Client: My target is 7,8-dihydroneopterin aldolase from Chloroflexota: MSDKIVITGLQFHMPIGVSAAEREVGQRLRVDMEVSLDLSRAGASDVLEDTVSYAELVDTVLAVAAEMQPRLVEHLAERLAEAILARFPVEQVWLRLLKTPPPLPAAIEAAGVEIVRNA

The starting nanobody is: QVQLVESGGGLVQAGGSLRLSCAASRRIDSVIYGAWFRQAPGKEREFVAKINTYLDTTTYGDSVKGRFTISRDNAEYLVYLQMDSLKPEDTAVYYCAAQTVRLLINDLYAYDYWGQGTQVTVSS

Structure prediction before any mutation:
């Protein structure tokens, strides 16, 4: 069991979808993320260098999204997790990536994927 | 108010090199792209290069690919532009620009901050 840094409800709009029309219009996305690391050192020291900045986690998500026009939320989720694990000394990333709302005729608040990736 | 300031421009012979630098008057948080644009007299402003400040991926305009290199460091300057094998056609005012997260979502081509420009003149 590990301590976690938590980001809830990061929202942005980007080109994503199987069809070209979906990518042209874009989709509103929500990211929830938990990154696992030992927070006891920062808790004792009150030193920023002993933890991971959630502001930098958010900026990394947005910087990755800026580079991509993916077809699948699965692909975007994978690349987000990969980037977080590569940039930060964390043990695990939990990530939920949702279209809000999804482009369906049904009345659904959100649909997407949830993944876990380990360092 | 944050201002971008370009330096390193000037007059150079064809085939020569120049290195442009871009500084911000104070730190800009959450810069996703640092970029260079140029504008020759009577022409539209042209994209030259950009760098993603988190991923270090670079993109170049077709007319400069292979000759120009955009880079950054985490110290004094936002971005640099190394310009090699310069041609008279590279003569222009060169502008530094920065795109932050607040404009990323709805206008991927908009830049929040612009410099005033530095003249580069390449003589034959």
């Amino acid at each position: 069991m590990s301590d976690k840094i938590v980001i809830t409800g990061l929202q942005f709009h980007m080109p994503i979808g199987v069809s070209a029309a979906e990518r042209e219009v874009g989709q509103r996305l929500r990211v929830d993320m938990e990154v696992s690391l030992d927070l006891s050192r920062a808790g004792a020291s009150d030193v920023l260098e002993d933890t991971v900045s959630y502001a930098e986690l958010v900026d990394t998500v947005l910087a990755v999204a800026a580079e991509m026009q993916p077809r699948l939320v699965e692909h975007l989720a994978e690349r987000l997790a990969e980037a977080i694990l590569a940039r930060f000394p964390v043990e695990q990333v939990w990530l939920r990536l949702l279209k809000t709302p999804p482009p369906l005729p049904a009345a659904i608040e959100a649909a997407g994927v949830e993944i876990v990736r380990n360092a | 108010q944050v201002q971008l300031v370009e330096s390193g421009g000037g007059l150079v012979q064809a085939g020569g090199s120049l290195r442009l630098s871009c500084a911000a008057s104070r730190r800009i948080d959450s810069v996703i792209y640092g970029a260079w644009f140029r504008q020759a007299p009577g022409k539209e402003r042209e994209f030259v290069a950009k760098i993603n400040t988190y991923l270090d991926t670079t993109t170049y305009g077709d007319s400069v690919k292979g000759r120009f290199t955009i880079s950054r460091d985490n110290a004094e300057y936002l971005v640099y532009l190394q310009m090699d094998s310069l041609k008279p056609e590279d003569t222009a005012v060169y502008y530094c620009a920065a795109q932050t997260v607040r404009l990323l979502i709805n206008d991927l081509y908009a830049y929040d901050y612009w410099g005033q420009g530095t003249q580069v003149t390449v003589s034959s």

How does it sit?

Consultant: The structures, and the binding outcomes drawn from them, are computed rather than measured. Numbering is sequential along each chain. The binder lies along a target helix: its S30 and Y54 hydrogen-bond to target D59, and its Y33, N52 and T57 to target E67. CDR3 touches target L62 and A66 and reaches H13 on a strand.

Client: What about the binder replacements Y33R/Y54E/I105H?

Consultant: Y33 touches target A66 and E67, Y54 meets D59, A63 and R87, and I105 rests on H13. Predicted affinity decreases sharply, leaving no reliable pose. Glutamate beside D59 may be repelled, but the replacements aren't separated.

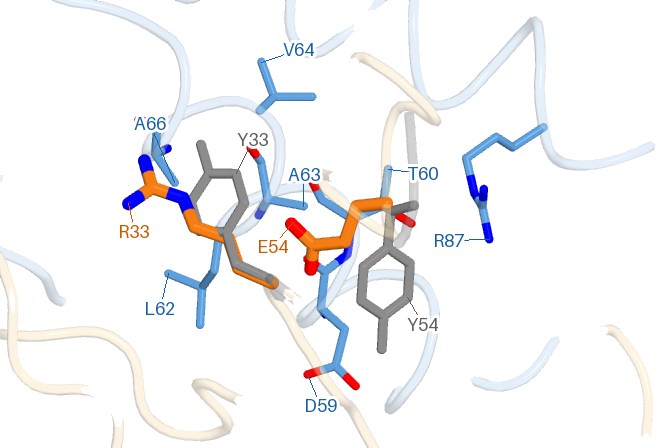
Y54E and Y33R overlaid on the starting pose near target D59, A66 and R87, with old side chains gray, new ones orange and target residues blue. Throughout, dashed lines are the polar contacts of just the one model drawn; only those that persist from model to model count as bonds in the text.

Client: And I32M/L104S?

Consultant: I32 in CDR1 touches target A63, and L104 in CDR3 touches A66. The modelled interaction gets stronger, making this the parent sequence. M32 spans both alanines, while S104 only grazes H13. Binder L103 gains packing on target F12 and a backbone hydrogen bond to H13, suggesting that CDR3 settles against the strand.

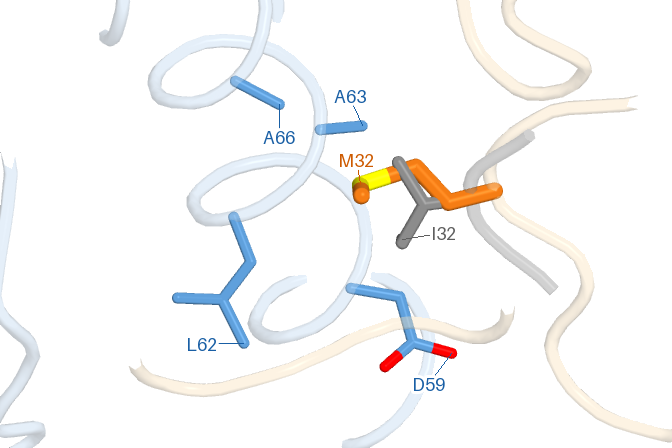
I32M near target A63 and A66.

Client: What does Y33R/L103D do?

Consultant: Y33 hydrogen-bonds to target E67 and the A66 backbone; L103 lies against F12 and L62. The variant scores far below the parent sequence and cannot be placed with confidence. Burying aspartate among hydrophobic residues is plausibly costly, as is losing the tyrosine.

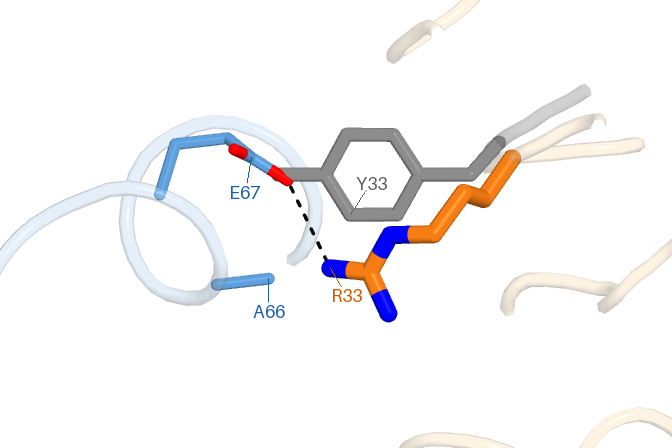
Y33R near target A66 and E67.

Client: How about L103Y?

Consultant: That replaces the same leucine against target F12 and L62. Predicted affinity is about unchanged, and the parent sequence stays. Tyrosine keeps L62 and the H13 backbone bond, which may suffice, although binder I105 loses target A65 and A66.

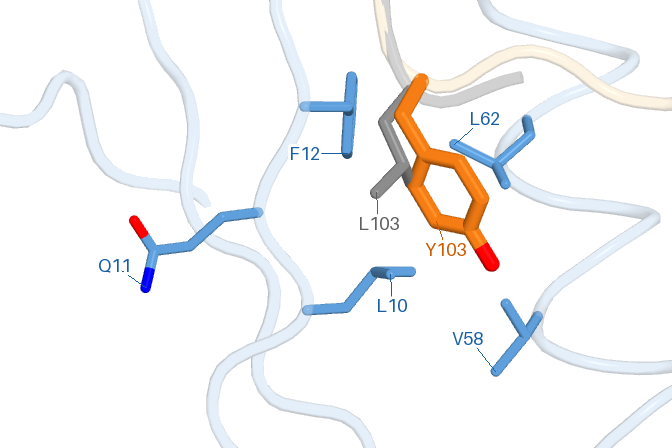
L103Y near target L10, F12 and L62.

Client: And Y54R/R102N?

Consultant: Y54 in CDR2 hydrogen-bonds to target D59 and, through its backbone, R87; R102 merely brushes L62. This is expected to reduce affinity greatly, and no dependable pose emerges. Arginine might lose the ring's packing and repel R87.

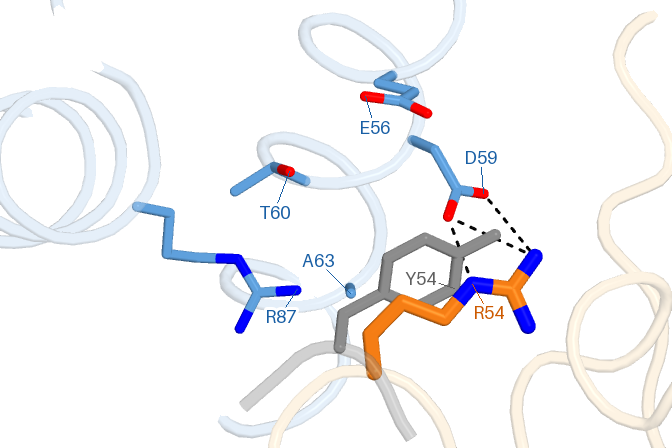
Y54R near target D59 and R87.

Client: What happens with M32W/S104Q?

Consultant: M32 covers target A63 and A66, while S104 hardly reaches H13. The pair is computed to be highly unfavorable, with the pose uncertain. Tryptophan may be too bulky so close to the helix.

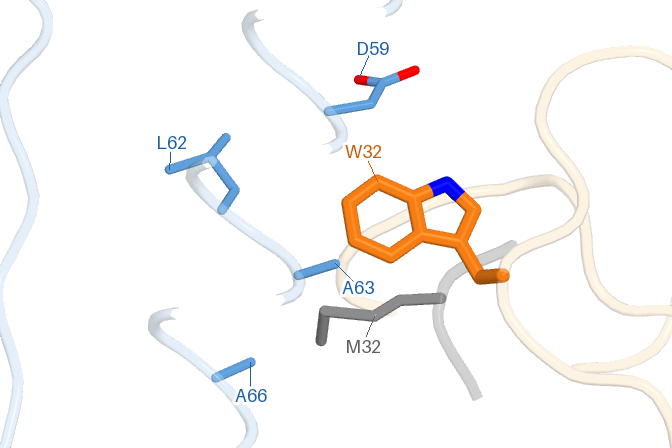
M32W near target A63 and A66.

Client: And S30Y/Y54F/L103Y?

Consultant: S30 and Y54 both hydrogen-bond to target D59, and L103 touches F12 and L62. The modelled interaction gets much weaker, without a trustworthy pose. L103Y alone is neutral, so suspicion falls around D59: phenylalanine lacks Y54's hydroxyl, and tyrosine is far larger than serine.

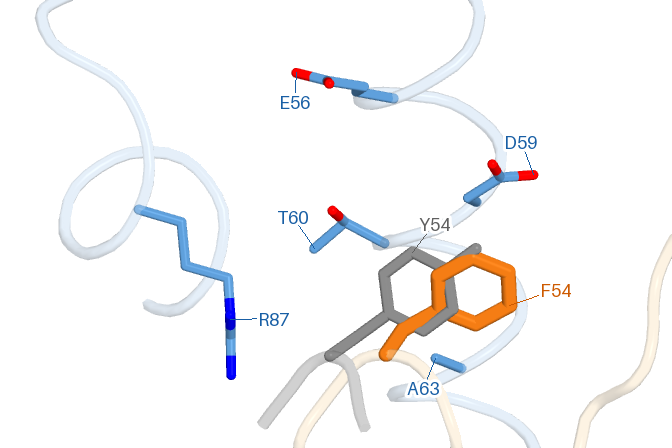
Y54F near target D59, A63 and R87.

Client: What about I105L?

Consultant: I105 contacts target M14, P15, A65 and A66, and pairs its backbone with H13. Predicted affinity increases, and the replacement is carried forward. Leucine keeps that pairing and trades P15 for F12, while binder N106 gains contacts with H13 and M14. Its different branching probably fits the strand more closely.

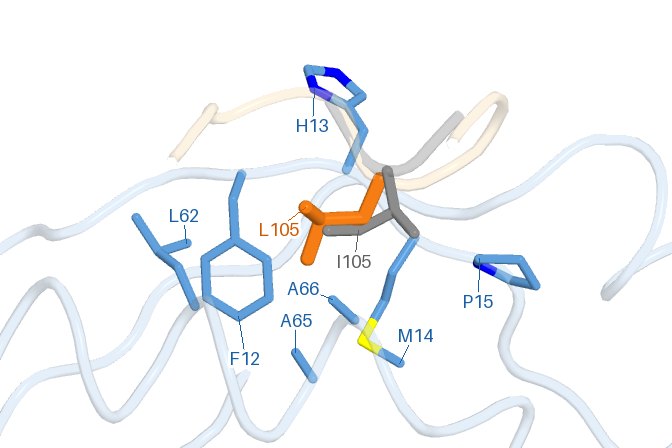
I105L near target F12, H13 and M14.

Client: How does S30R/L103Y/N106S fare?

Consultant: S30 hydrogen-bonds to target D59, L103 touches F12 and L62, and N106 bonds to the M14 and V25 backbones. This variant scores above the parent sequence and takes its place. R30 forms a salt bridge with D59, Y103 meets L10 and L62, and S106 hydrogen-bonds to H13. The charge pair is a plausible cause, though not isolated.

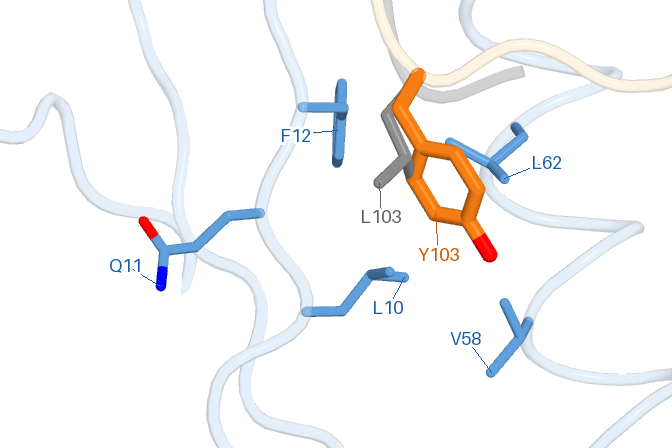
L103Y near target L10, F12 and L62.

Client: And the reversal S106N?

Consultant: S106 has that hydrogen bond to target H13. Predicted affinity holds roughly level, so serine stays. Asparagine keeps the bond and adds M14, P15 and V25, contacts that bring no evident benefit. That indirectly points to R30 for the preceding gain.

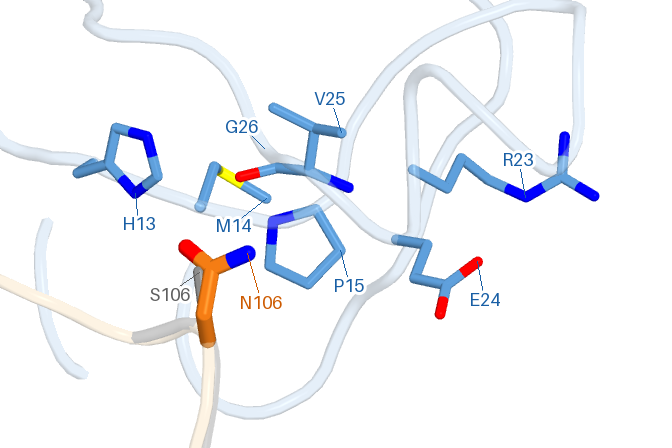
S106N near target H13, M14, P15 and V25.

Client: What about Y33V/S106G/L108F?

Consultant: Y33 hydrogen-bonds to target E67 and S106 to H13, while L108 rests on A66. The combination is computed to be unfavorable. V33 and F108 make no lasting contact, and G106 only skims P15. The lost bonds and packing probably outweigh binder L105's added contacts with F12 and A66.

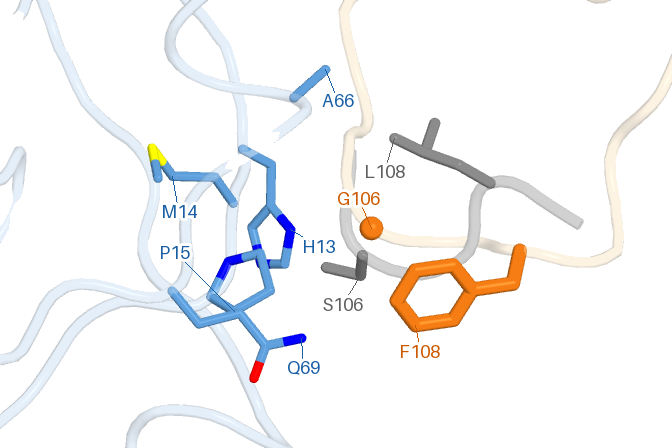
S106G and L108F near target H13, P15 and A66.

Client: And Y54L/S106T?

Consultant: Y54 hydrogen-bonds to target D59 and R87, and S106 to H13. Predicted affinity decreases. L54 still touches D59 and A63, and T106 lies against H13, M14 and P15, but those hydrogen bonds disappear. Packing alone apparently doesn't compensate.

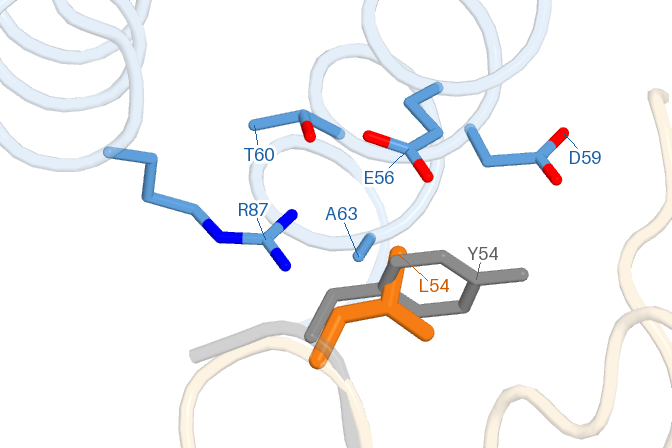
Y54L near target D59, A63 and R87.

Client: What does V101G/S104A do?

Consultant: V101 sits against target D59 and L62, with S104 at the fringe of H13. The modelled interaction gets far weaker, and the placement becomes unreliable. Glycine removes valine's packing and may loosen CDR3.

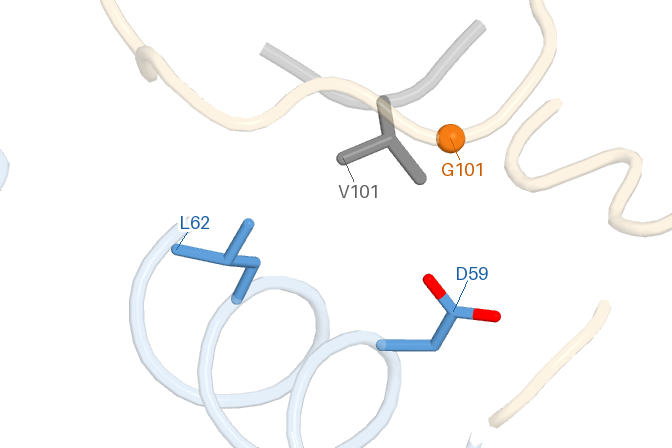
V101G near target D59 and L62.

Client: How about Y103H/S104W?

Consultant: Y103 contacts target L10 and L62 and bonds to the H13 backbone; S104 scarcely touches H13. The variant scores far below the parent sequence. W104 lies on F12, L62, A65 and A66, but H103 disengages, and binder S106 and L108 lose H13 and A66 respectively. Tryptophan may gain its contacts by displacing the loop.

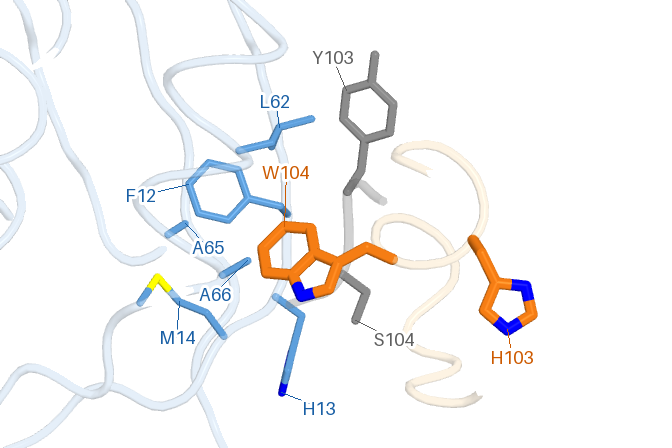
Y103H and S104W near target F12, L62 and A66, with the earlier binder overlaid on the new pose.

Client: And R30N/R102S/S104L?

Consultant: R30 pairs with target D59, whereas R102 and S104 only brush L62 and H13. This is expected to reduce affinity steeply. N30 and L104 make only glancing contact, and S102 none that persists. Losing the salt bridge probably contributes, but the contacts don't fully explain so large a drop.

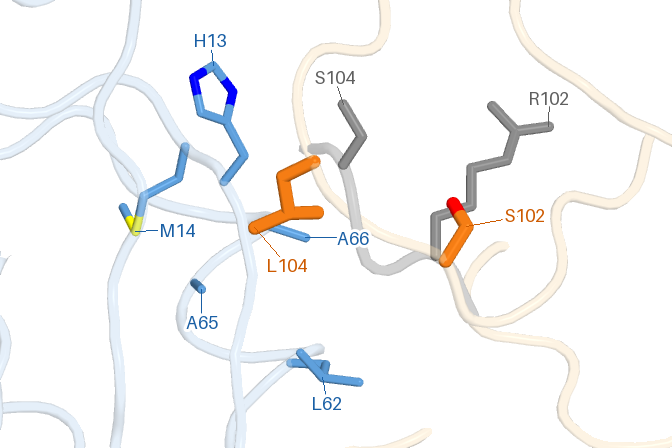
S104L and R102S near target H13 and L62.

Client: Which design is best overall?

Consultant: The one carrying S30R/I32M/L103Y/L104S/I105L/N106S, which has a confidently predicted interface and scores far above the start: QVQLVESGGGLVQAGGSLRLSCAASRRIDRVMYGAWFRQAPGKEREFVAKINTYLDTTTYGDSVKGRFTISRDNAEYLVYLQMDSLKPEDTAVYYCAAQTVRYSLSDLYAYDYWGQGTQVTVSS

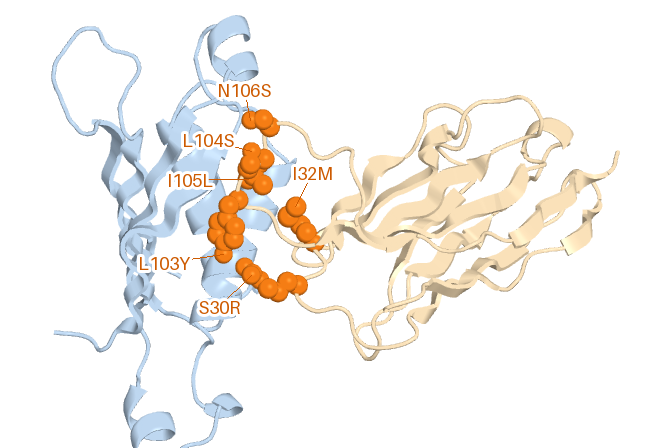
The final complex, with the target pale blue, the binder pale orange and side chains that differ from the start as orange spheres.

Client: What does this target want from a binder?

Consultant: The predictions favor polar partners for the helix's acids: binder R30 and Y54 for target D59, and binder Y33, N52 and T57 for E67. Between them, moderately sized hydrophobic side chains, binder M32, V101 and L108, cover target L62, A63 and A66. Along the strand, they favor leucine or tyrosine at binder 103 and leucine at 105, both backbone-bonded to target H13, with serine at 104 and serine or asparagine at 106.

They disfavor replacing the binder's tyrosines at 33 and 54, tryptophan at 32, bulk at 104, glycine at 101, and aspartate or histidine at 103. Those warnings come from combined replacements, so individual blame remains uncertain.